The target was an HxlR-family transcriptional regulator from Chitinophaga: MKGLMSDKAAVAEVNTGEKCSYENSQDAVRSIRDAFDAIQGRWTLPILISLAYEPKRFMQLSRDIPGISDKILSRELKQMEMNQLLCRTSSEEFSSVVEYALTQHGRSVEKLMKELKTWGDTHRKQILGR

The starting binder was a nanobody, numbered sequentially like the target: DVQLVESGGGLVQPGGSLRLSCAYSGSIIYLVALDWYRQAPGKERELVAGIKVKPFFEADSTNYADSVKGRFTISRDSAKNTVYLQMNSLKPEDTAVYYCNAGLWRGSRKEDYWGQGTQVTVSS

Computed backbone of the complex, before any changes:
Amino acid sequence: MKGLMSDKAAVAEVNTGEKCSYENSQDAVRSIRDAFDAIQGRWTLPILISLAYEPKRFMQLSRDIPGISDKILSRELKQMEMNQLLCRTSSEEFSSVVEYALTQHGRSVEKLMKELKTWGDTHRKQILGR
Amino acid sequence: DVQLVESGGGLVQPGGSLRLSCAYSGSIIYLVALDWYRQAPGKERELVAGIKVKPFFEADSTNYADSVKGRFTISRDSAKNTVYLQMNSLKPEDTAVYYCNAGLWRGSRKEDYWGQGTQVTVSS
């Protein structure tokens, strides 16, 4: 029947357009979730901030970050190294001295955090009036 | 390694303006200072203006030689890895080769890297 062929074409046309839009949004949500998963830990930002000034040995990091235990710091450093935010390096002068340093990937978090702070300041003013 | 390339120098009349640029590249993860120095004929190299680069939520700070305060402005564009020196109200005494310098951490030591320099000549 002639009318049925026109109806099928119209339905197919509408569905194709909407499907493409949803797929693009799903990729973006996944990317943002991956970013939060890498940086949302209680100690991740404090460690990144401390290492942003200079490479540091374990005891320097421990001293820089109030309230962190050595056990927690060790675990957090291993997790951040696995996420490629920082690396361990050896001094050329003293091969037994290990320092932690940001990678380029770890340094790149700074720009993201600055934008989040700006948005957060605006959001707080809007919600709390300050 | 870190490399620095200055540009924007030239000949200008007294009272004129120039803008110097310095593009920096390489292993800059631990950049802590960006400075402009100058060296006039027969004189020692001297600091003109500097930026102390601060991470995260601290604002950069700037400093100037007394002889250029109010006339020169240092700034940077971190997205372009470039530091600028805006030079206004130029005087013959500003004639010099201007050098870009970057200070950074390499392991536990601070290291300095220098550009090749750009000539600024102020004469009538």

All structures and binding effects are computed estimates that only experiments could confirm.

## Mutant 1

The first mutant carried Y30->F/S108->R/R109->I. Binder Y30, in CDR1, lay against target L51, Y53, E54, P55, A101 and L102, hydrogen-bonding to the L51 and L102 backbones. In CDR3, S108 grazed target E99 and R109 had no lasting partner. The mutant looked like a far worse binder than the baseline in the prediction. It could not be placed reliably, perhaps because phenylalanine lacks tyrosine's hydroxyl.

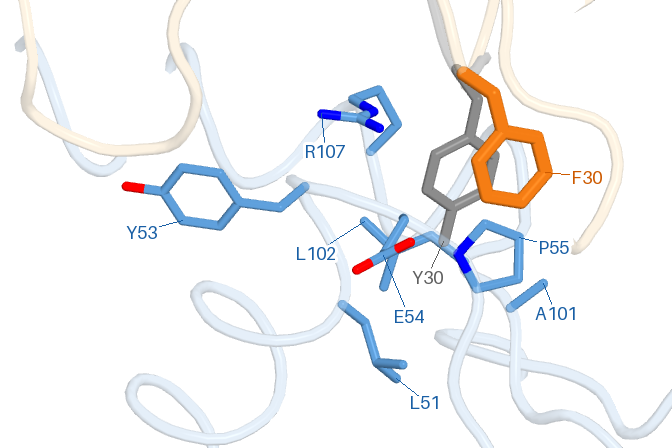
Y30->F overlaid on the baseline pose near target L51 and L102, with the old side chain gray, the new orange and target residues blue. Only one of the repeated predictions is pictured each time, with dashes for its possible hydrogen bonds; the text counts only contacts that most of the models share.

## Mutant 2

Y30->V/S108->K/R109->K altered the same backbone-bonded tyrosine and lightly engaged CDR3 pair. These substitutions were predicted to leave the nanobody less able to bind. The pose shifted: V30 touched only target R107, while K108 hydrogen-bonded to target T89. Valine was probably too short to occupy the tyrosine's site.

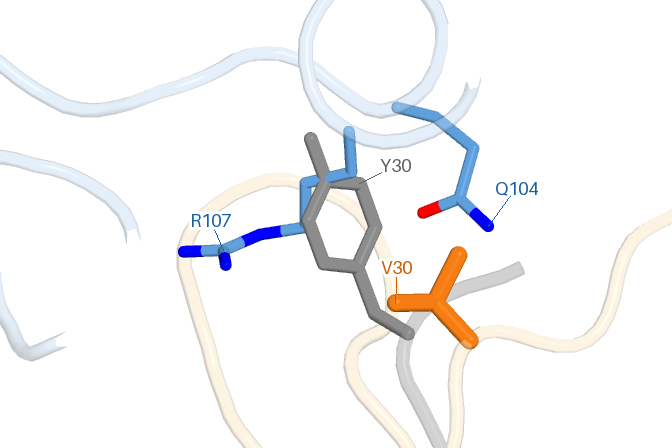
Y30->V near target Q104 and R107.

## Mutant 3

I29->S/Y30->H/F56->L changed the tyrosine, its neighbor I29, which rested on target L102, T103 and Q104, and F56 in CDR2, which contacted target L45, L48, I49, A52, E110 and M113. Together they were a predicted setback for binding. The nanobody moved, leaving S29 skimming target Q104 and H30 touching only target R107, although L56 kept part of its site. The smaller, more polar CDR1 residues likely gripped poorly.

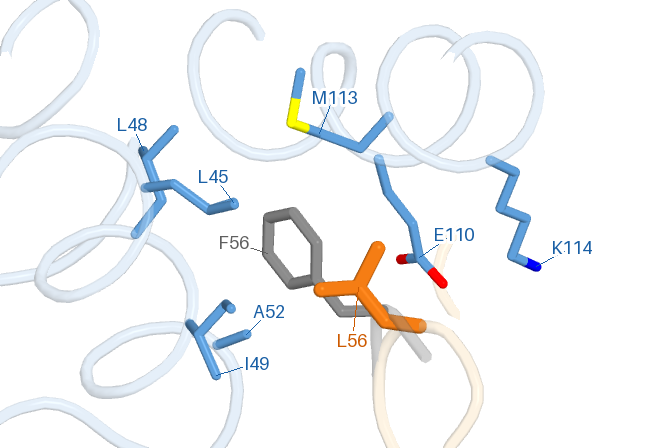
F56->L among target I49, E110 and M113.

## Mutant 4

F56->L/F57->W/E111->R replaced F56, the adjacent F57, which met target I49, M113 and K117, and the unengaged E111 in CDR3. Swapping these in gave a stronger predicted binder, which became the baseline. L56 now lay along target E110, K111 and K114. W57 covered target I49, A52, Y53, E110 and M113 and hydrogen-bonded to Y53, while binder R111 remained free. The larger indole plausibly took over the hydrophobic surface that F56 had vacated.

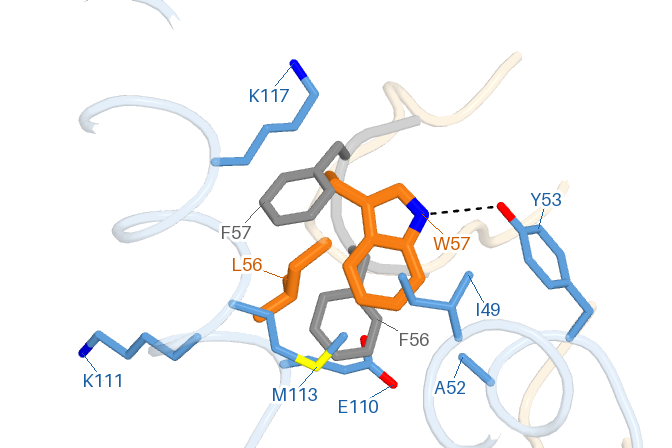
F56->L/F57->W beside target I49, Y53, E110 and M113.

## Mutant 5

Y30->F/S108->G removed the hydroxyls from Y30, still bonded to the target backbone, and S108, whose own backbone now bonded to target E99. Modelled binding looked far worse than the baseline's. F30 retained target Y53, E54, P55 and R107 but lost L51, A101, L102 and both hydrogen bonds, and binder I29 also lost contacts. A ring alone appeared insufficient, although the flexible glycine may have contributed.

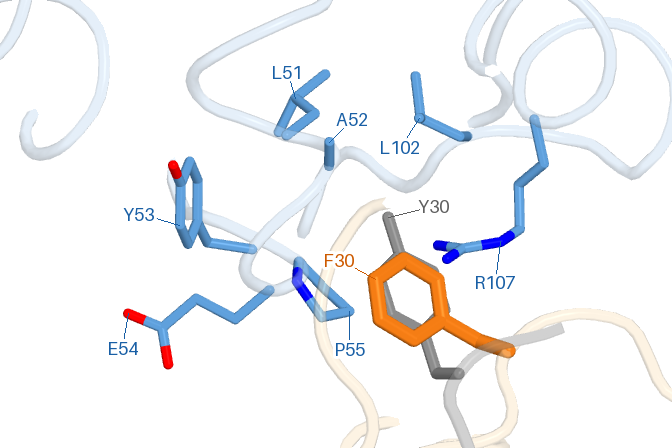
Y30->F beside target L51, Y53 and L102.

## Mutant 6

E58->D/W105->Y/R109->E involved E58 in CDR2, hydrogen-bonded to target Y53, W105 in CDR3, resting on target E54 and P55, and the free R109. The mutant was expected to be about as able to bind as the baseline, which was retained. D58 preserved the hydrogen bond, Y105 covered the same residues and E109 found no partner, suggesting that the shorter acid and smaller ring were adequate replacements.

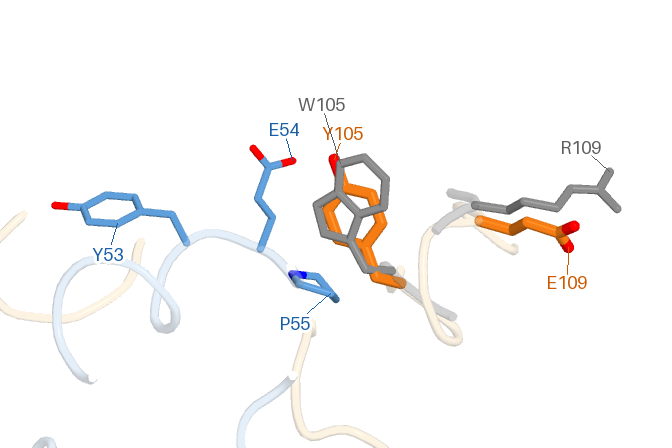
W105->Y/R109->E, with target Y53, E54 and P55.

## Mutant 7

Y30->R/P55->I/G107->R replaced the backbone-bonded tyrosine, the CDR2 proline lying on target A52 and Y53, and a CDR3 glycine that brushed target P55 and E99. Introduced together, they were a large setback for predicted binding. No dependable pose emerged. Loss of the tyrosine could account for this, though replacing proline and glycine may also have reshaped the loops.

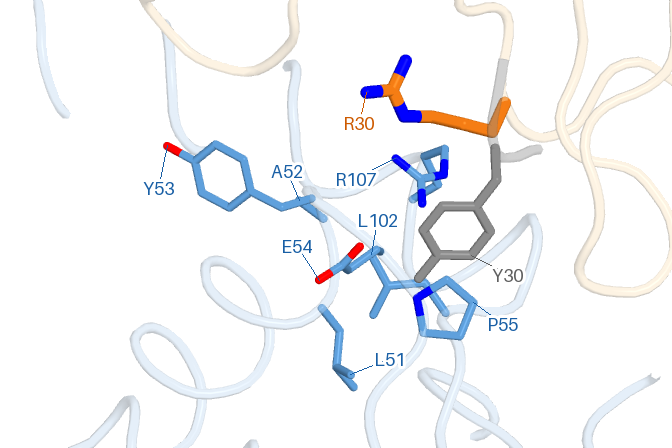
Y30->R near target L51, Y53 and L102.

## Mutant 8

I29->F/P55->I/G107->P changed the same proline and glycine along with I29, which contacted target T103 and Q104 and bonded through its backbone to target R107. The exchange left a much weaker predicted binder, again without a credible pose. Since Y30 was intact, crowding by F29 or altered loop geometry were possible causes.

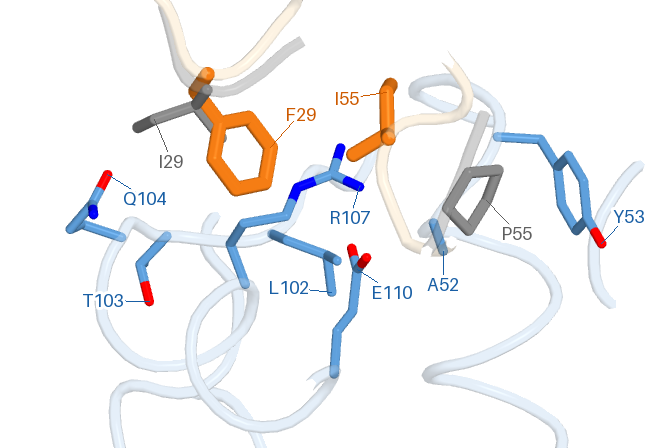
I29->F/P55->I on the baseline pose, near target A52, Y53 and Q104.

## Mutant 9

I29->L/G107->A/S108->D altered I29, on target T103 and Q104, and the two CDR3 residues beside target E99. In the model, the mutant looked neither better nor worse than the baseline and was not carried forward. L29 kept the isoleucine's contacts, A107 reached target E92 and D108 hydrogen-bonded to target S91. Repulsion between D108 and target E93 and E99 may have offset these gains.

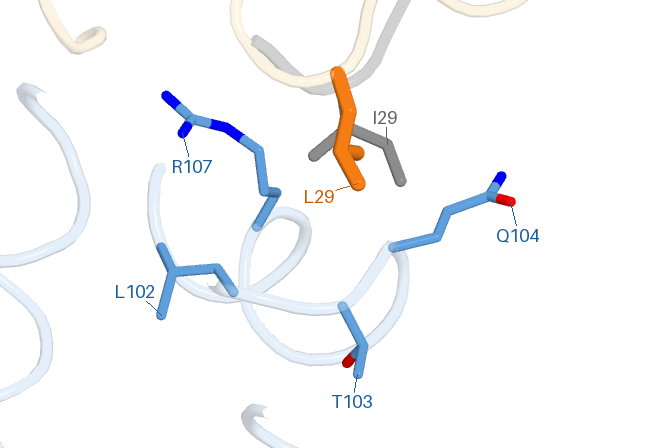
I29->L beside target T103, Q104 and R107.

## Mutant 10

I29->V/R106->A shortened I29, next to target T103 and Q104, and R106, a CDR3 residue without a steady partner. The nanobody was predicted to remain about as able to bind, so the baseline stood. V29 contacted target L102 and Q104 and kept the backbone bond to target R107, while A106 only grazed target E92. A smaller aliphatic residue apparently sufficed at position 29.

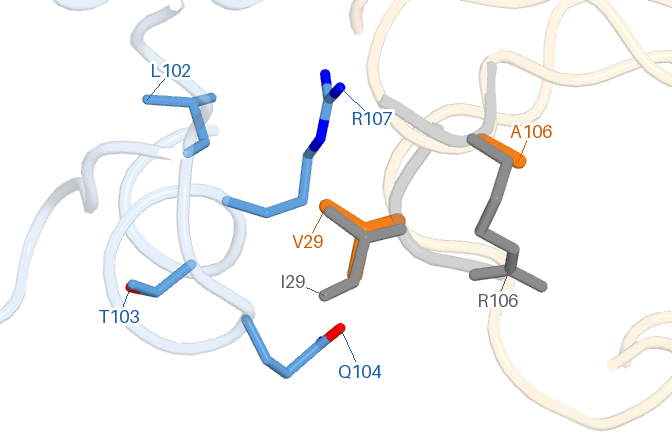
I29->V/R106->A, with target L102, Q104 and R107.

## Mutant 11

I29->T/Y30->V/S108->K replaced both CDR1 residues lying against target L102 to Q104, plus the serine bonded to target E99. This combination was a severe computed setback for binding. The complex could not be modelled with confidence, probably reflecting loss of the tyrosine, perhaps compounded by the polar threonine.

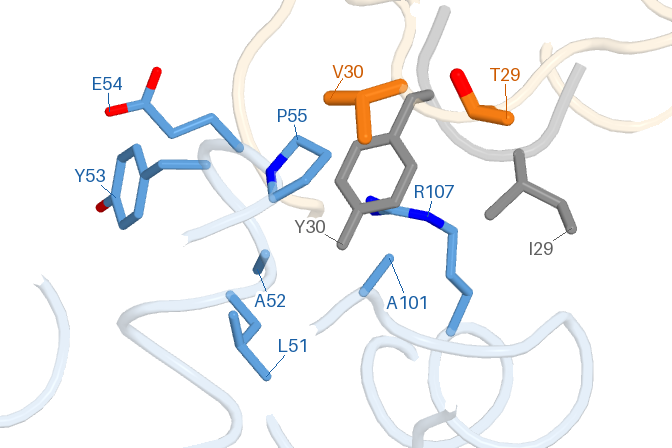
I29->T/Y30->V near target L51, Y53 and A101.

## Mutant 12

Y30->E/L56->F exchanged the backbone-bonded tyrosine for an acid and restored phenylalanine where L56 met target E110, K111 and K114. Swapping in the pair left a weaker predicted binder. In a shifted pose, E30 touched only target R107, while F56 contacted target E110, M113, K114 and K117. Glutamate probably could not replace the ring's packing or, lacking a donor, the hydroxyl's bonding.

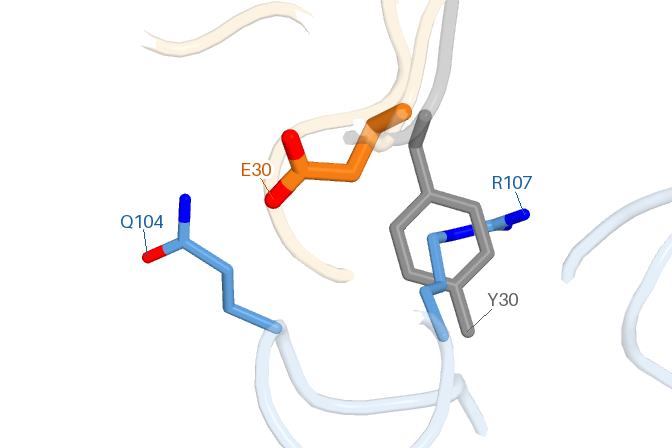
Y30->E near target Q104 and R107.

## Mutant 13

P55->K/W57->H changed the proline on target A52 and Y53 and the tryptophan spanning target I49, Y53 and M113. The mutant looked like a far worse binder by computation, and its placement was unreliable. A charged lysine and a small polar ring likely suited this largely hydrophobic patch poorly.

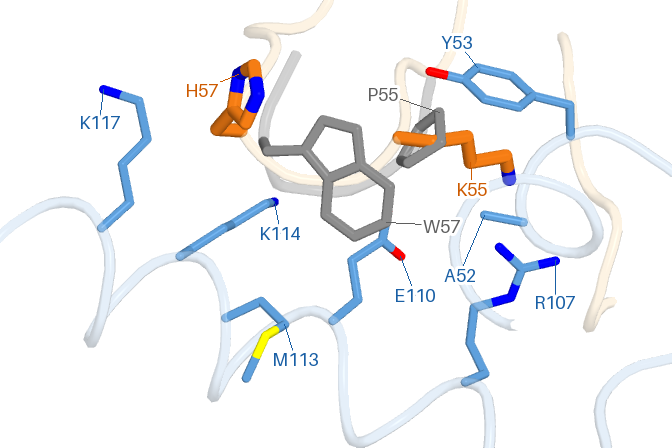
P55->K/W57->H near target A52, Y53 and M113.

## Mutant 14

I29->V/V32->L/W105->Y involved I29, on target T103 and Q104, V32 in CDR1, just reaching target Y53, and W105, on target E54 and P55. The mutant was expected to be better able to bind and became the baseline. V29 added target L102, L32 remained peripheral, and Y105 hydrogen-bonded to target E54. Binder S108 switched its bond from target E99 to T89. The new hydroxyl may have helped, but I29->V and W105->Y had each appeared in neutral mutants, so neither could be credited alone.

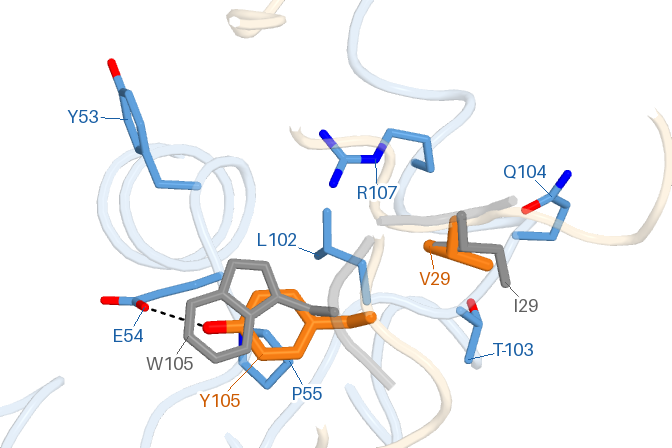
I29->V/W105->Y beside target E54, P55, L102 and Q104.

## Mutant 15

E58->D/R109->E changed the glutamate bonded to target Y53 and R109, which by now formed a salt bridge with target E93. Introduced into this baseline, the pair was a predicted improvement for binding and was kept. D58 maintained its hydrogen bond, and E109 settled against target S91 and E92, bonding to the E92 backbone despite the nearby like charge. Binder L56 gained target I49, A52 and Y53 while losing packing against K111 and K114. Both substitutions had been in neutral mutant 6, so their benefit probably depended on the surrounding residues.

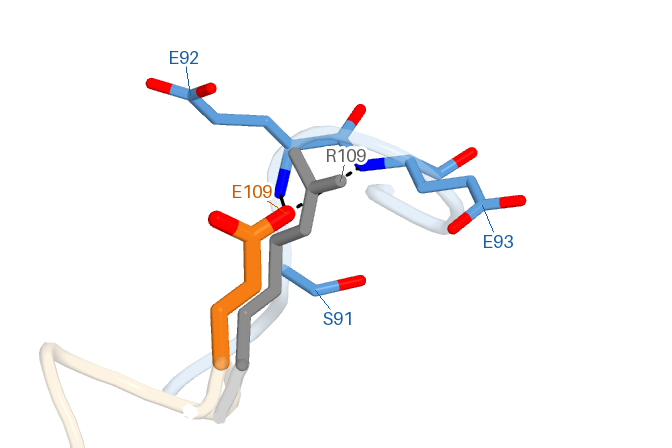
R109->E beside target S91, E92 and E93.

## Preferences of the target

Mutant 15 was the best design, with a confidently modelled interface and far better predicted binding than the starting nanobody: DVQLVESGGGLVQPGGSLRLSCAYSGSIVYLLALDWYRQAPGKERELVAGIKVKPLWDADSTNYADSVKGRFTISRDSAKNTVYLQMNSLKPEDTAVYYCNAGLYRGSEKRDYWGQGTQVTVSS

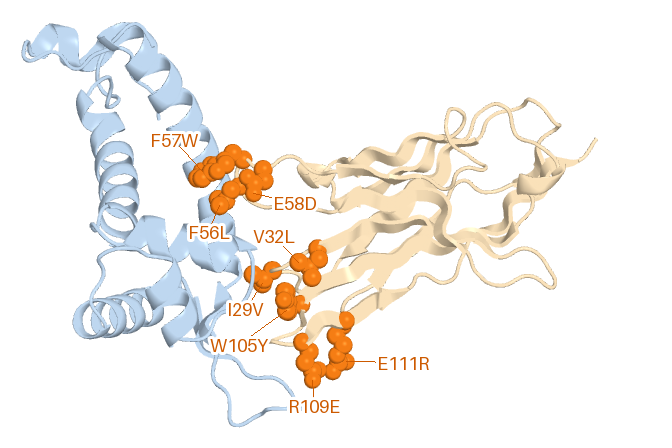
The final complex, with the target pale blue, the binder pale orange and substituted side chains as orange spheres.

The predictions most consistently favored tyrosine at binder position 30, its ring packed beside target Y53 and P55 and its hydroxyl available to the L51 and L102 backbones. They also favored a modest aliphatic residue at 29, against target L102 to Q104. In CDR2, the preferred arrangement was P55, L56 and W57 over the hydrophobic surface around target I49 and A52, with an acid at 58 bonding to target Y53.

CDR3 was more permissive. Either tryptophan or tyrosine at 105 covered target E54 and P55, with tyrosine able to add a hydrogen bond. In the final model, polar S108 and E109 engaged the target's S90 to E92 stretch, and R111 formed a salt bridge with target E92.

The predictions argued against replacing binder Y30 or P55 and, more tentatively, against polar or aromatic residues at 29 and histidine at 57. Because no substitution was tested alone, these preferences remained inferences from combinations.